A binder for this site on chorismate mutase must cope with a largely helical surface on which lysines and arginines lie close to glutamates, with a few glutamines and leucines among them. A side chain that approaches one charge is seldom far from the opposite one. The binder here is an antibody Fv, and each candidate carries one or more swaps made in the working design, the best variant up to that point. All structures and binding outcomes described are predicted by computation, and none has been measured experimentally.

Target sequence: MVLRLYGIRGATTVKENESQEILKETGRLLETIMQENRLLEENVVSIIFTTTPDLNAEFPAKAARQLGLNNTPLLGTVEADVPHGLPKCIRILIHAYLETGSEIKHVYLNEAVNLRPDMVQKTLSW

Starting Fv: VH: QVQLQESGPGLVKPSETLSLTCTVSGFSVSDYNSHWVRQAPGKGLEWLGVIDYDGKTNYNTPFTSRLTISVDTSKNQFSLKLSSVTAADTAVYYCAREDDFAFDHWGQGTLVTVSS VL: EIVLTQSPDFQSVTPKEKVTITCRASQSLDFGFHWYQQKPDQSPKLLIKHVDDLESGIPSRFSGSGSGTDFTLTINSLEAEDAATYYCQQSNKKPTTFGQGTKLEIK

Predicted structure:
């Protein structure tokens, strides 16, 4: 009923610094975030993309346009170059209006699953 | 082990409603998107629709007026109803689980024949 | 609706040879492109997801490639058990669609 502004985070990694790889994995991460949080473009205020410095073959924000997010403000930037940080990493921060009290679902894919301390890779129960 | 199994009548009369149930085990229907796909004899795969883990549905355009997909989380099942069937609806019907945008597990399929 | 057109429709191939099946999309795709194998009287089985990610338990002789509108499934030393119909699928946009299929037979 009442909308509130939320921040929604995600991260992934790519296999190589290649335009196709960056677009594919950014697109998968972004669509996963949108679906998990039931986001429509009309609710999204802004999307910020970061890359680690080893990723410069493509603009991750292009993946958002390829998904049809044509009216959303997009900003791309480089993450701090921390030597012990996760390499080949792309992060997304979305600011969006959602119903007050919504459970926000942050999304971590590929090697970036290790950025969430509460996410332990479980052996799937048989 | 992830398993899906279709069940329902194999013969349906024209103009009646085709009704199928997919019973799943090894996962909860409330955790994944659940799809129906069909394959007419000797033909390719045709997507019918989906019910997502939140219960929202999306149907392929030709079926929007005739198709209903529903879920029963207490029985770990989801179902298909296709109204006003004709011979063109004769096909093998598959249920499938979507994980990470792909259909990673399929039922074995059930043939439904529409005939007088 | 995004139309997927596979080529060839049918191919008769010799064991141990390399086989290439193509799929062309009517609109550009990225992550939501997959390949399935369907053996006679069986349900489809996921081979490759997200263009080039080999599904667990699938032999390494299968690989996928492509971008934009042009995608390829490669079988790099055909085995007799690979006789099947192969389908591409896109799930980038609803309705999700399949290619018309490519049937492989062993000579």
């Amino acid at each position: 009923m009442v909308l509130r502004l939320y921040g929604i985070r995600g991260a992934t990694t790519v296999k190589e610094n290649e335009s196709q790889e960056i677009l594919k994995e950014t697109g998968r991460l972004l669509e996963t975030i949108m679906q998990e949080n039931r986001l429509l473009e009309e609710n999204v205020v802004s999307i910020i993309f970061t890359t680690t410095p080893d990723l410069n073959a493509e603009f991750p924000a292009k993946a958002a346009r390829q998904l049809g997010l044509n009216n959303t403000p997009l900003l791309g930037t480089v993450e701090a170059d921390v030597p012990h940080g996760l390499p080949k990493c792309i992060r997304i921060l979305i600011h969006a209006y959602l119903e007050t009290g919504s459970e926000i679902k942050h999304v971590y894919l590929n090697e970036a699953v290790n950025l969430r301390p509460d996410m332990v890779q479980k052996t799937l129960s048989w | 082990q992830v398993q899906l199994q279709e069940s329902g009548p194999g013969l349906v009369k024209p103009s009646e409603t085709l009704s199928l149930t997919c019973t799943v085990s090894g996962f909860s229907v409330s955790d994944y998107n659940s799809h129906w796909v069909r394959q007419a004899p000797g033909k390719g795969l045709e997507w019918l629709g989906v019910i997502d883990y939140d219960g929202k549905t999306n149907y392929n355009t030709p079926f929007t007026s005739r198709l209903t997909i529903s879920v029963d989380t207490s029985k770990n099942q989801f179902s298909l109803k296709l109204s006003s069937v004709t011979a063109a609806d004769t096909a093998v019907y598959y249920c499938a689980r979507e994980d990470d945008f792909a259909f990673d597990h399929w039922g074995q399929g059930t043939l439904v024949t529409v005939s007088s | 609706e995004i139309v997927l057109t596979q080529s060839p429709d049918f191919q008769s191939v010799t064991p141990k040879e390399k086989v290439t099946i193509t799929c062309r999309a009517s609109q550009s795709l990225d992550f939501g492109f997959h390949w399935y194998q369907q053996k006679p009287d069986q349900s489809p089985k996921l081979l490759i997801k997200h263009v080039d990610d080999l599904e667990s338990g699938i032999p390494s002789r299968f690989s996928g490639s492509g971008s934009g509108t042009d995608f390829t499934l490669t079988i790099n030393s055909l085995e007799a058990e690979d006789a099947a119909t192969y389908y591409c699928q896109q799930s980038n946009k609803k309705p999700t669609t399949f290619g018309q299929g490519t049937k492989l037979e062993i000579k």

Heavy- and light-chain residues carry the prefixes H: and L:, while target residues carry none. Numbering runs sequentially along each chain and follows no antibody convention.

The first candidate carries L:Asp53→Lys in CDR-L2, where the aspartate forms a salt bridge with Lys15 but also lies near Glu25. The calculation strongly disfavors the swap. No reliable binding geometry emerges. A plausible reading is that placing a positive charge beside Lys15 costs more than any attraction to Glu25 can repay.

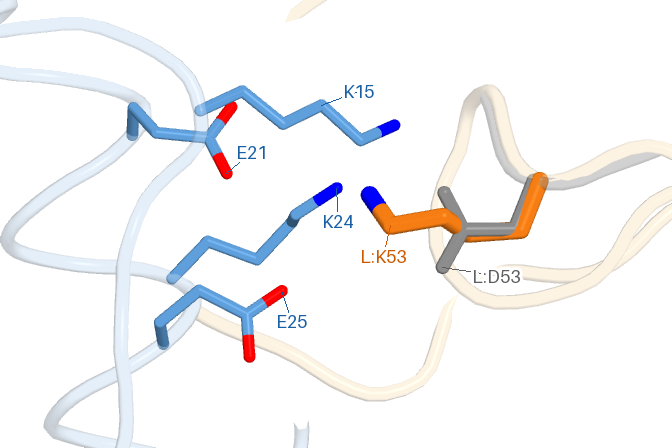
L:Asp53→Lys is laid onto the earlier design's pose, with the old side chain gray, the new one orange, and target residues Lys15, Glu21, Lys24 and Glu25 blue. The close-ups each come from a single predicted structure, whose polar contacts are dashed; the text goes by what most predictions agree on, which may be fewer bonds.

In CDR-L1, L:Phe31→Glu replaces a ring that rests against Lys24, Gly27, Arg28, Glu31 and Leu67. This candidate is strongly disfavored, and its position on the target is uncertain. Despite the basic residues nearby, the patch probably offers mainly nonpolar surface, formed by glycine, leucine and the stems of the charged side chains, which a carboxylate would cover poorly.

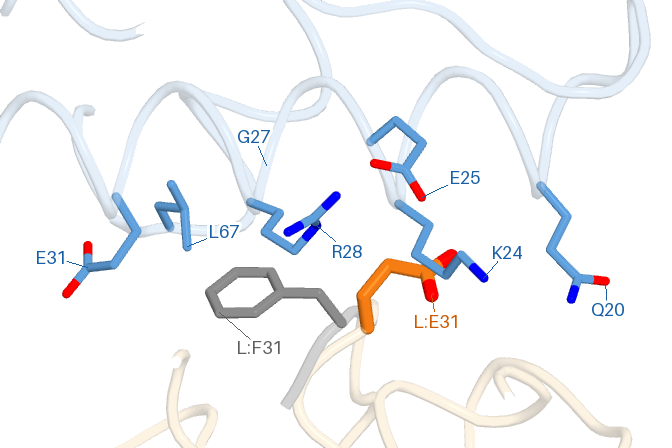
L:Phe31→Glu is superimposed on the earlier pose near Lys24, Gly27, Arg28, Glu31 and Leu67.

The neighboring swap, L:Asp30→Ile, removes an aspartate that only grazes Lys24 and Gln66. It is favored by the calculation and enters the working design. The isoleucine packs against Gln66 and Leu67, suggesting that a nonpolar group suits this edge better than a charge does. Elsewhere, H:Tyr53 gains a hydrogen bond to the Glu36 backbone, while H:Asp100 and H:Phe101 cease to pack against Arg28.

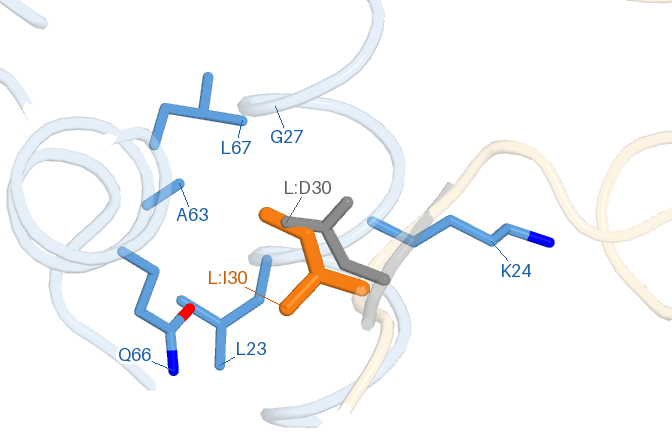
L:Asp30→Ile is shown with Leu23, Lys24, Ala63, Gln66 and Leu67.

L:Asp53→Leu puts a neutral side chain in place of the CDR-L2 aspartate, which now pairs with both Lys15 and Arg28. The calculation disfavors this candidate. Leucine makes only glancing contact with either residue, so the lost salt bridges appear to matter more than any relief from repulsion by Glu25.

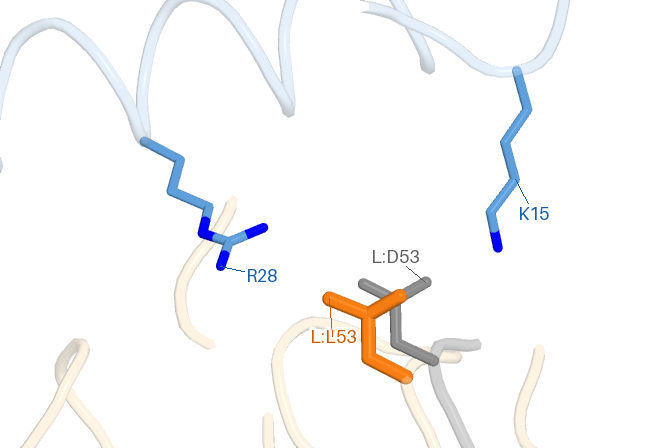
L:Asp53→Leu appears beside Lys15 and Arg28.

Another candidate combines H:Asp31→Ser, H:Tyr53→Arg, L:Ile30→Leu and L:Asp52→Lys. H:Asp31 has no stable partner, H:Tyr53 hydrogen-bonds to the backbone of Gln35 and Glu36 and leans on Arg38, and L:Ile30 meets Gln66 and Leu67. L:Asp52 bridges Lys15 and Lys24, close to Glu21. The combination is strongly disfavored and gives no dependable model of the complex. Charge reversal beside the target lysines is a reasonable suspect, although its effect is not isolated.

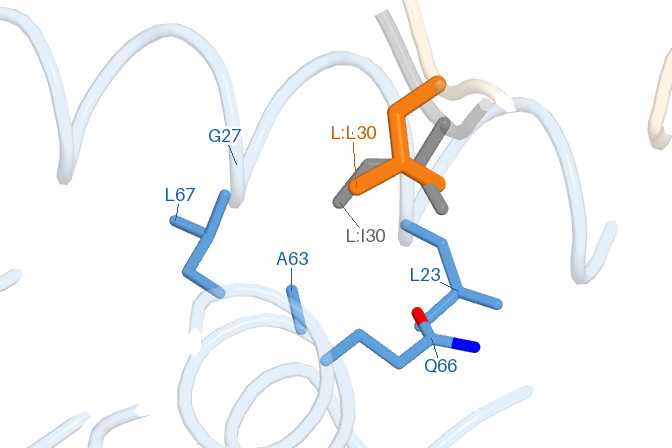
L:Ile30→Leu is laid onto the earlier pose among Leu23, Gly27, Ala63, Gln66 and Leu67.

Within the heavy chain, H:Asp31→Glu, H:Asp54→Ser, H:Asp100→Gly and H:Phe101→Trp are made together. H:Asp31 is unengaged, H:Asp54 in CDR-H2 packs and pairs with Arg38, and in CDR-H3, H:Asp100 pairs with Arg28 while H:Phe101 lies against Glu31 and Gln35. The calculation disfavors the set by a wide margin. The Fv shifts: H:Glu31 forms a salt bridge with Lys122, H:Trp101 adds contact with Leu124, and H:Tyr53 releases Glu36. H:Ser54 hydrogen-bonds to Arg38, and H:Gly100 merely brushes the target's C-terminal tail. These new contacts may be a poor exchange for the salt bridges to the arginines.

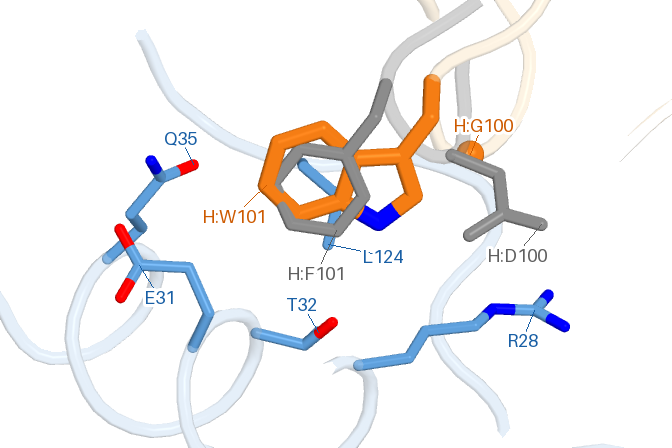
H:Phe101→Trp and H:Asp100→Gly are drawn with Arg28, Glu31, Thr32, Gln35 and Leu124.

H:Asp31→Val alone changes a CDR-H1 residue that has no lasting contact with the target. The calculation is essentially indifferent, and the working design keeps its aspartate. Valine also finds no partner, which probably explains the tolerance. A contact gained between L:Ile30 and Ala63 brings no evident advantage.

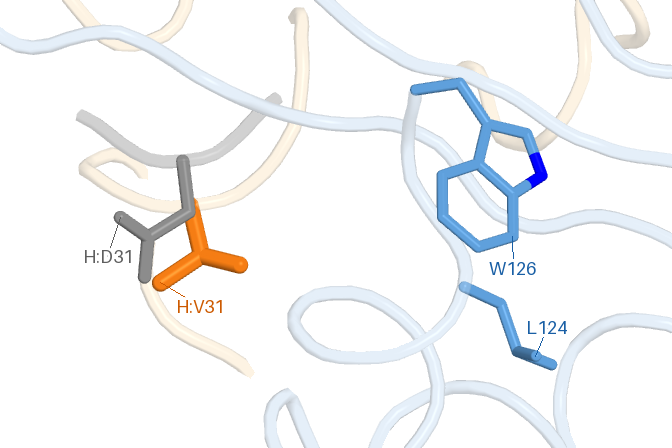
H:Asp31→Val is shown with Leu124 and Trp126.

The next candidate joins H:Asn33→Asp, H:Tyr53→Arg, L:Ile30→Val and L:Gly32→Pro. Neither H:Asn33 nor L:Gly32 touches the target consistently, whereas H:Tyr53 engages Gln35, Glu36 and Arg38, and L:Ile30 sits against Gln66 and Leu67. Together the swaps are strongly disfavored. The Fv cannot be placed with confidence, so contacts offer no explanation. Proline might distort CDR-L1 next to L:Phe31, but that remains conjecture.

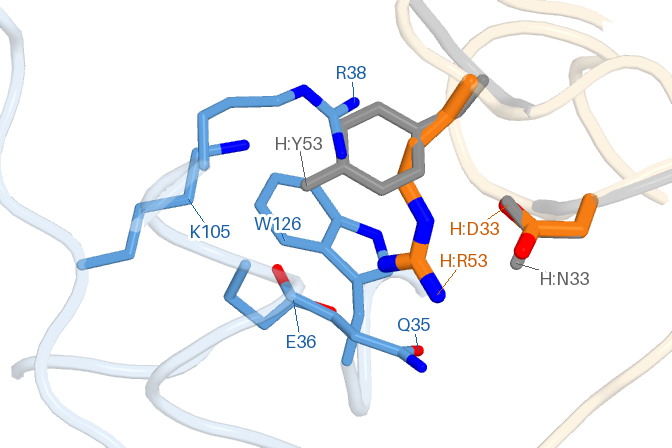
H:Tyr53→Arg and H:Asn33→Asp are overlaid on the earlier pose with Gln35, Glu36, Arg38, Lys105 and Trp126.

L:Ile30→Phe introduces an aromatic ring where isoleucine contacts Gln66 and Leu67. The calculation strongly disfavors it and yields no trustworthy pose. Both side chains are hydrophobic, so size or shape is the likely difficulty: a rigid ring may not fit where a compact aliphatic group does.

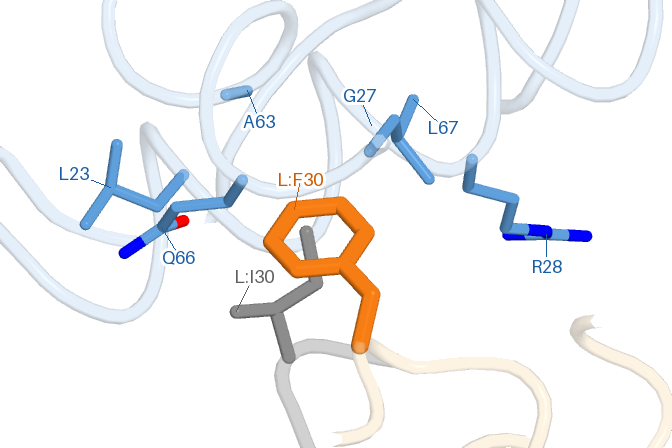
L:Ile30→Phe appears among Leu23, Gly27, Arg28, Ala63, Gln66 and Leu67.

H:Asp31→Trp and H:Tyr32→Ser, at CDR-H1 positions without steady contacts, are combined with H:Phe101→Tyr and L:Ile30→Met. The original H:Phe101 rests on Glu31 and Gln35, and L:Ile30 on Gln66 and Leu67. This candidate is heavily disfavored, with no well-defined complex. An added hydroxyl or a longer side chain could upset either packing site, but the CDR-H1 swaps cannot be excluded as causes.

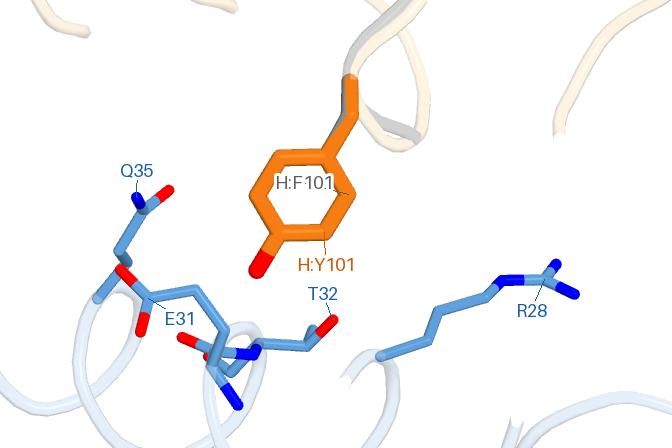
H:Phe101→Tyr is placed on the earlier pose beside Arg28, Glu31, Thr32 and Gln35.

H:Asp100→Ser exchanges the CDR-H3 carboxylate that pairs with Arg28 for a small hydroxyl group. On its own, this swap is strongly disfavored by the calculation, and the binding mode becomes uncertain. Serine is polar but uncharged, which suggests that the salt bridge is an anchor of the predicted interface.

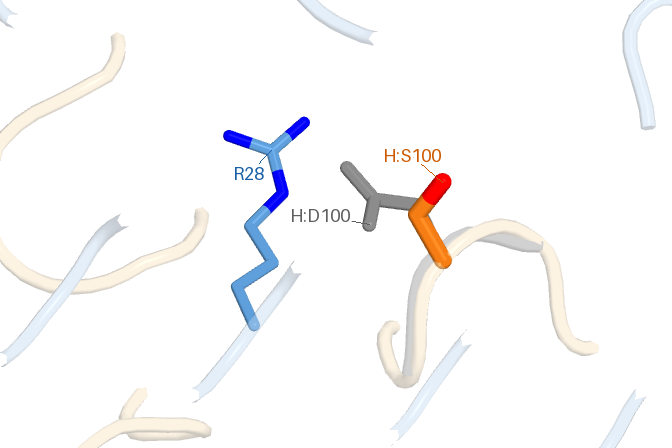
H:Asp100→Ser is superimposed on the earlier pose next to Arg28.

At the adjacent position, H:Phe101→Lys places a positive charge where the ring meets Glu31 and Gln35. The candidate is disfavored. Lysine forms no salt bridge with Glu31, instead hydrogen-bonding to Gln35 and lying against Trp126 as the Fv moves. H:Trp47 and H:Val50 also reach Trp126, H:Asp31 pairs with Lys122, and H:Tyr53 loses its bond to Glu36. Contacts with the tail apparently do not make up for aromatic packing on the helix.

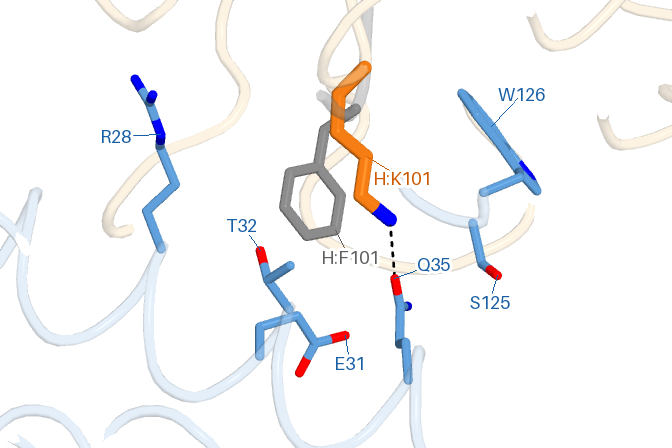
H:Phe101→Lys is drawn with Arg28, Glu31, Gln35 and Trp126.

A further candidate carries H:Asp31→Met, H:Tyr53→Gln, L:Ile30→Trp and L:Asp53→Trp. Apart from the unengaged H:Asp31, these alter existing contacts: H:Tyr53 with Gln35, Glu36 and Arg38, L:Ile30 with Gln66 and Leu67, and L:Asp53 with Lys15 and Arg28. The calculation strongly disfavors the result and settles on no credible arrangement. This agrees with the single swaps that put a ring at L:30 or removed the charge at L:53, though the share of each is unknown.

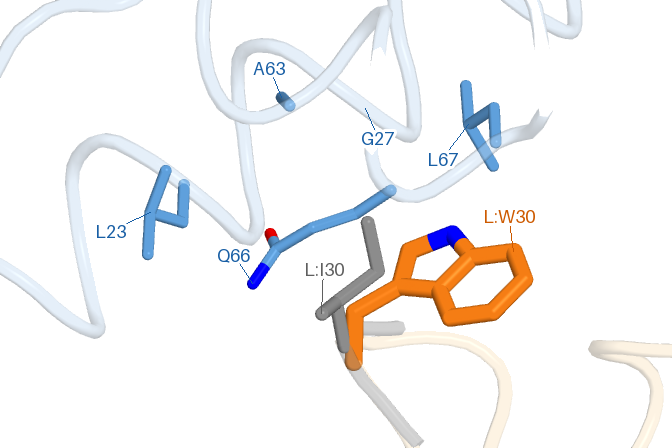
L:Ile30→Trp is overlaid on the earlier pose near Leu23, Gly27, Ala63, Gln66 and Leu67.

H:Tyr32→Leu replaces a CDR-H1 ring that makes no persistent contact with the target. It is neither favored nor disfavored to any clear degree and is not carried forward. Leucine likewise stays unengaged, although L:Ile30 picks up Ala63. The position seems peripheral to the interface.

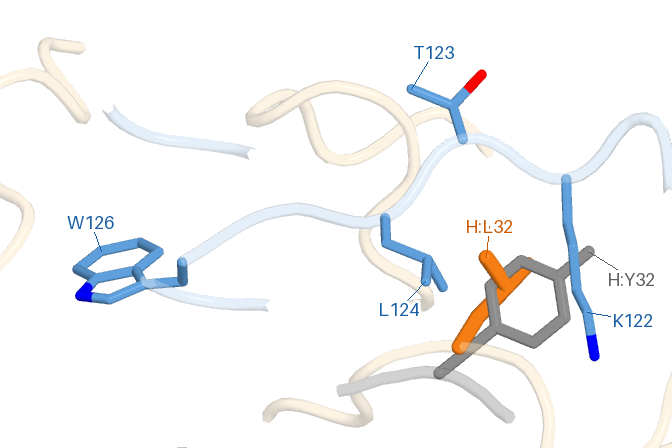
H:Tyr32→Leu is shown with Lys122, Thr123, Leu124 and Trp126.

H:Tyr53→Arg is now made alone, removing the CDR-H2 tyrosine that packs against Arg38 and bonds to the backbone of Gln35 and Glu36. The calculation favors this swap, and it joins L:Ile30 in the working design. Arginine forms a salt bridge with Glu36, which presumably outweighs both the lost contacts and the proximity of Lys105. The earlier combinations containing this swap therefore probably suffer from their other changes.

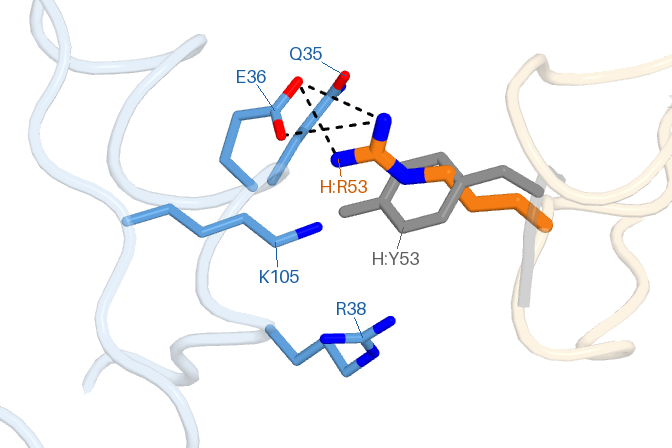
H:Tyr53→Arg appears with Gln35, Glu36, Arg38 and Lys105.

On this background come H:Arg53→Lys, L:Ile30→Val, L:Val51→Ile and L:Asn92→Phe. Beforehand, H:Arg53 pairs with Glu36, L:Ile30 contacts Ala63, Gln66 and Leu67, L:Val51 in CDR-L2 skims Lys24, and L:Asn92 in CDR-L3 has no regular partner. The candidate is favored by the calculation and becomes the working design. H:Lys53 keeps the Glu36 salt bridge without the close approach to Lys105. L:Val30 packs only against Gln66, L:Phe92 takes up Leu67, and L:Ile51 still hardly reaches Lys24. L:His50 gains packing against Lys24, and L:Asp53 trades Arg28 for that same lysine. Reduced repulsion and aromatic cover for Leu67 may both help, but no single swap can be credited.

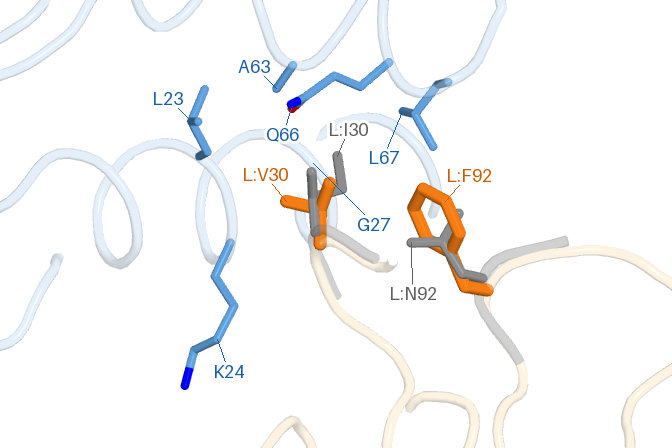
L:Ile30→Val and L:Asn92→Phe are drawn with Leu23, Lys24, Ala63, Gln66 and Leu67.

H:Asp100→Glu, H:Phe101→Gln, L:Asp52→Glu and L:Asp53→Gln make up the next candidate. H:Asp100 pairs with Arg28, H:Phe101 lies on Glu31, and both light-chain aspartates bridge Lys15 and Lys24. The calculation strongly disfavors these swaps, leaving the complex without a reliable geometry. Losing the ring and the charge at L:53 would fit earlier results, and the longer glutamates might also misalign their salt bridges, but these effects are not separated.

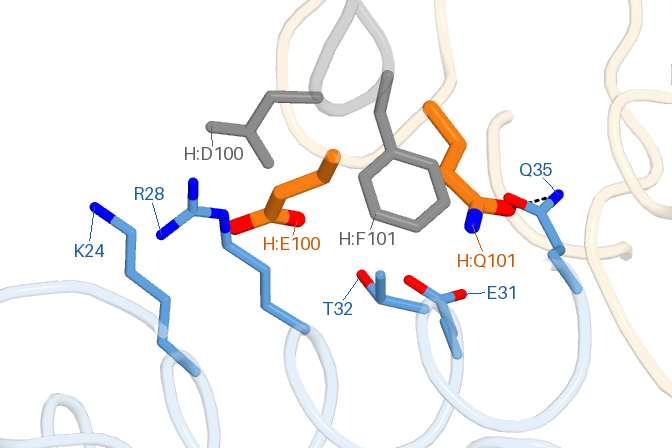
H:Phe101→Gln and H:Asp100→Glu are laid onto the earlier pose with Lys24, Arg28, Glu31, Thr32 and Gln35.

The best design of the series differs from the start by H:Tyr53→Lys, L:Asp30→Val, L:Val51→Ile and L:Asn92→Phe. The calculation strongly favors it over the starting Fv, and its interface is predicted with confidence.

Final Fv: VH: QVQLQESGPGLVKPSETLSLTCTVSGFSVSDYNSHWVRQAPGKGLEWLGVIDKDGKTNYNTPFTSRLTISVDTSKNQFSLKLSSVTAADTAVYYCAREDDFAFDHWGQGTLVTVSS VL: EIVLTQSPDFQSVTPKEKVTITCRASQSLVFGFHWYQQKPDQSPKLLIKHIDDLESGIPSRFSGSGSGTDFTLTINSLEAEDAATYYCQQSFKKPTTFGQGTKLEIK

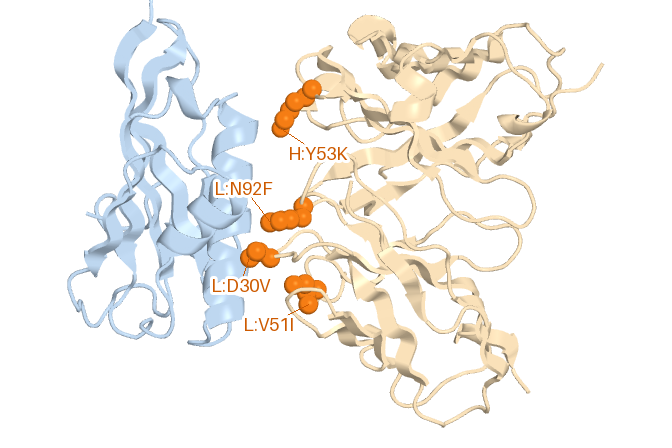
The whole final complex is shown with the target pale blue, the binder pale orange, and the side chains that differ from the start as orange spheres.

For this target, the predictions favor a binder that matches charges locally. Aspartates at L:52 and L:53 face Lys15 and Lys24, one at H:100 faces Arg28, and one at H:54 faces Arg38. Single swaps support the need for an acid at L:53 and H:100, whereas the case for L:52 and H:54 rests on modelled contacts and combined swaps. Position H:53 takes the opposite charge, with arginine or lysine reaching Glu36.

Among these ion pairs, the predictions favor nonpolar side chains of the appropriate size: phenylalanine at L:31 against the helix around Gly27, phenylalanine at H:101 against Glu31, and a compact branched residue at L:30 beside Gln66. Leu67 is met by isoleucine at L:30 or, in the best design, by phenylalanine at L:92. The changes to avoid are neutralizing or reversing the anchoring acids, replacing the rings at L:31 and H:101 with charged residues, and putting a bulky aromatic at L:30. The single swaps at H:31 and H:32 make little difference, and shifted poses that gain contacts with the C-terminal tail bring no predicted benefit.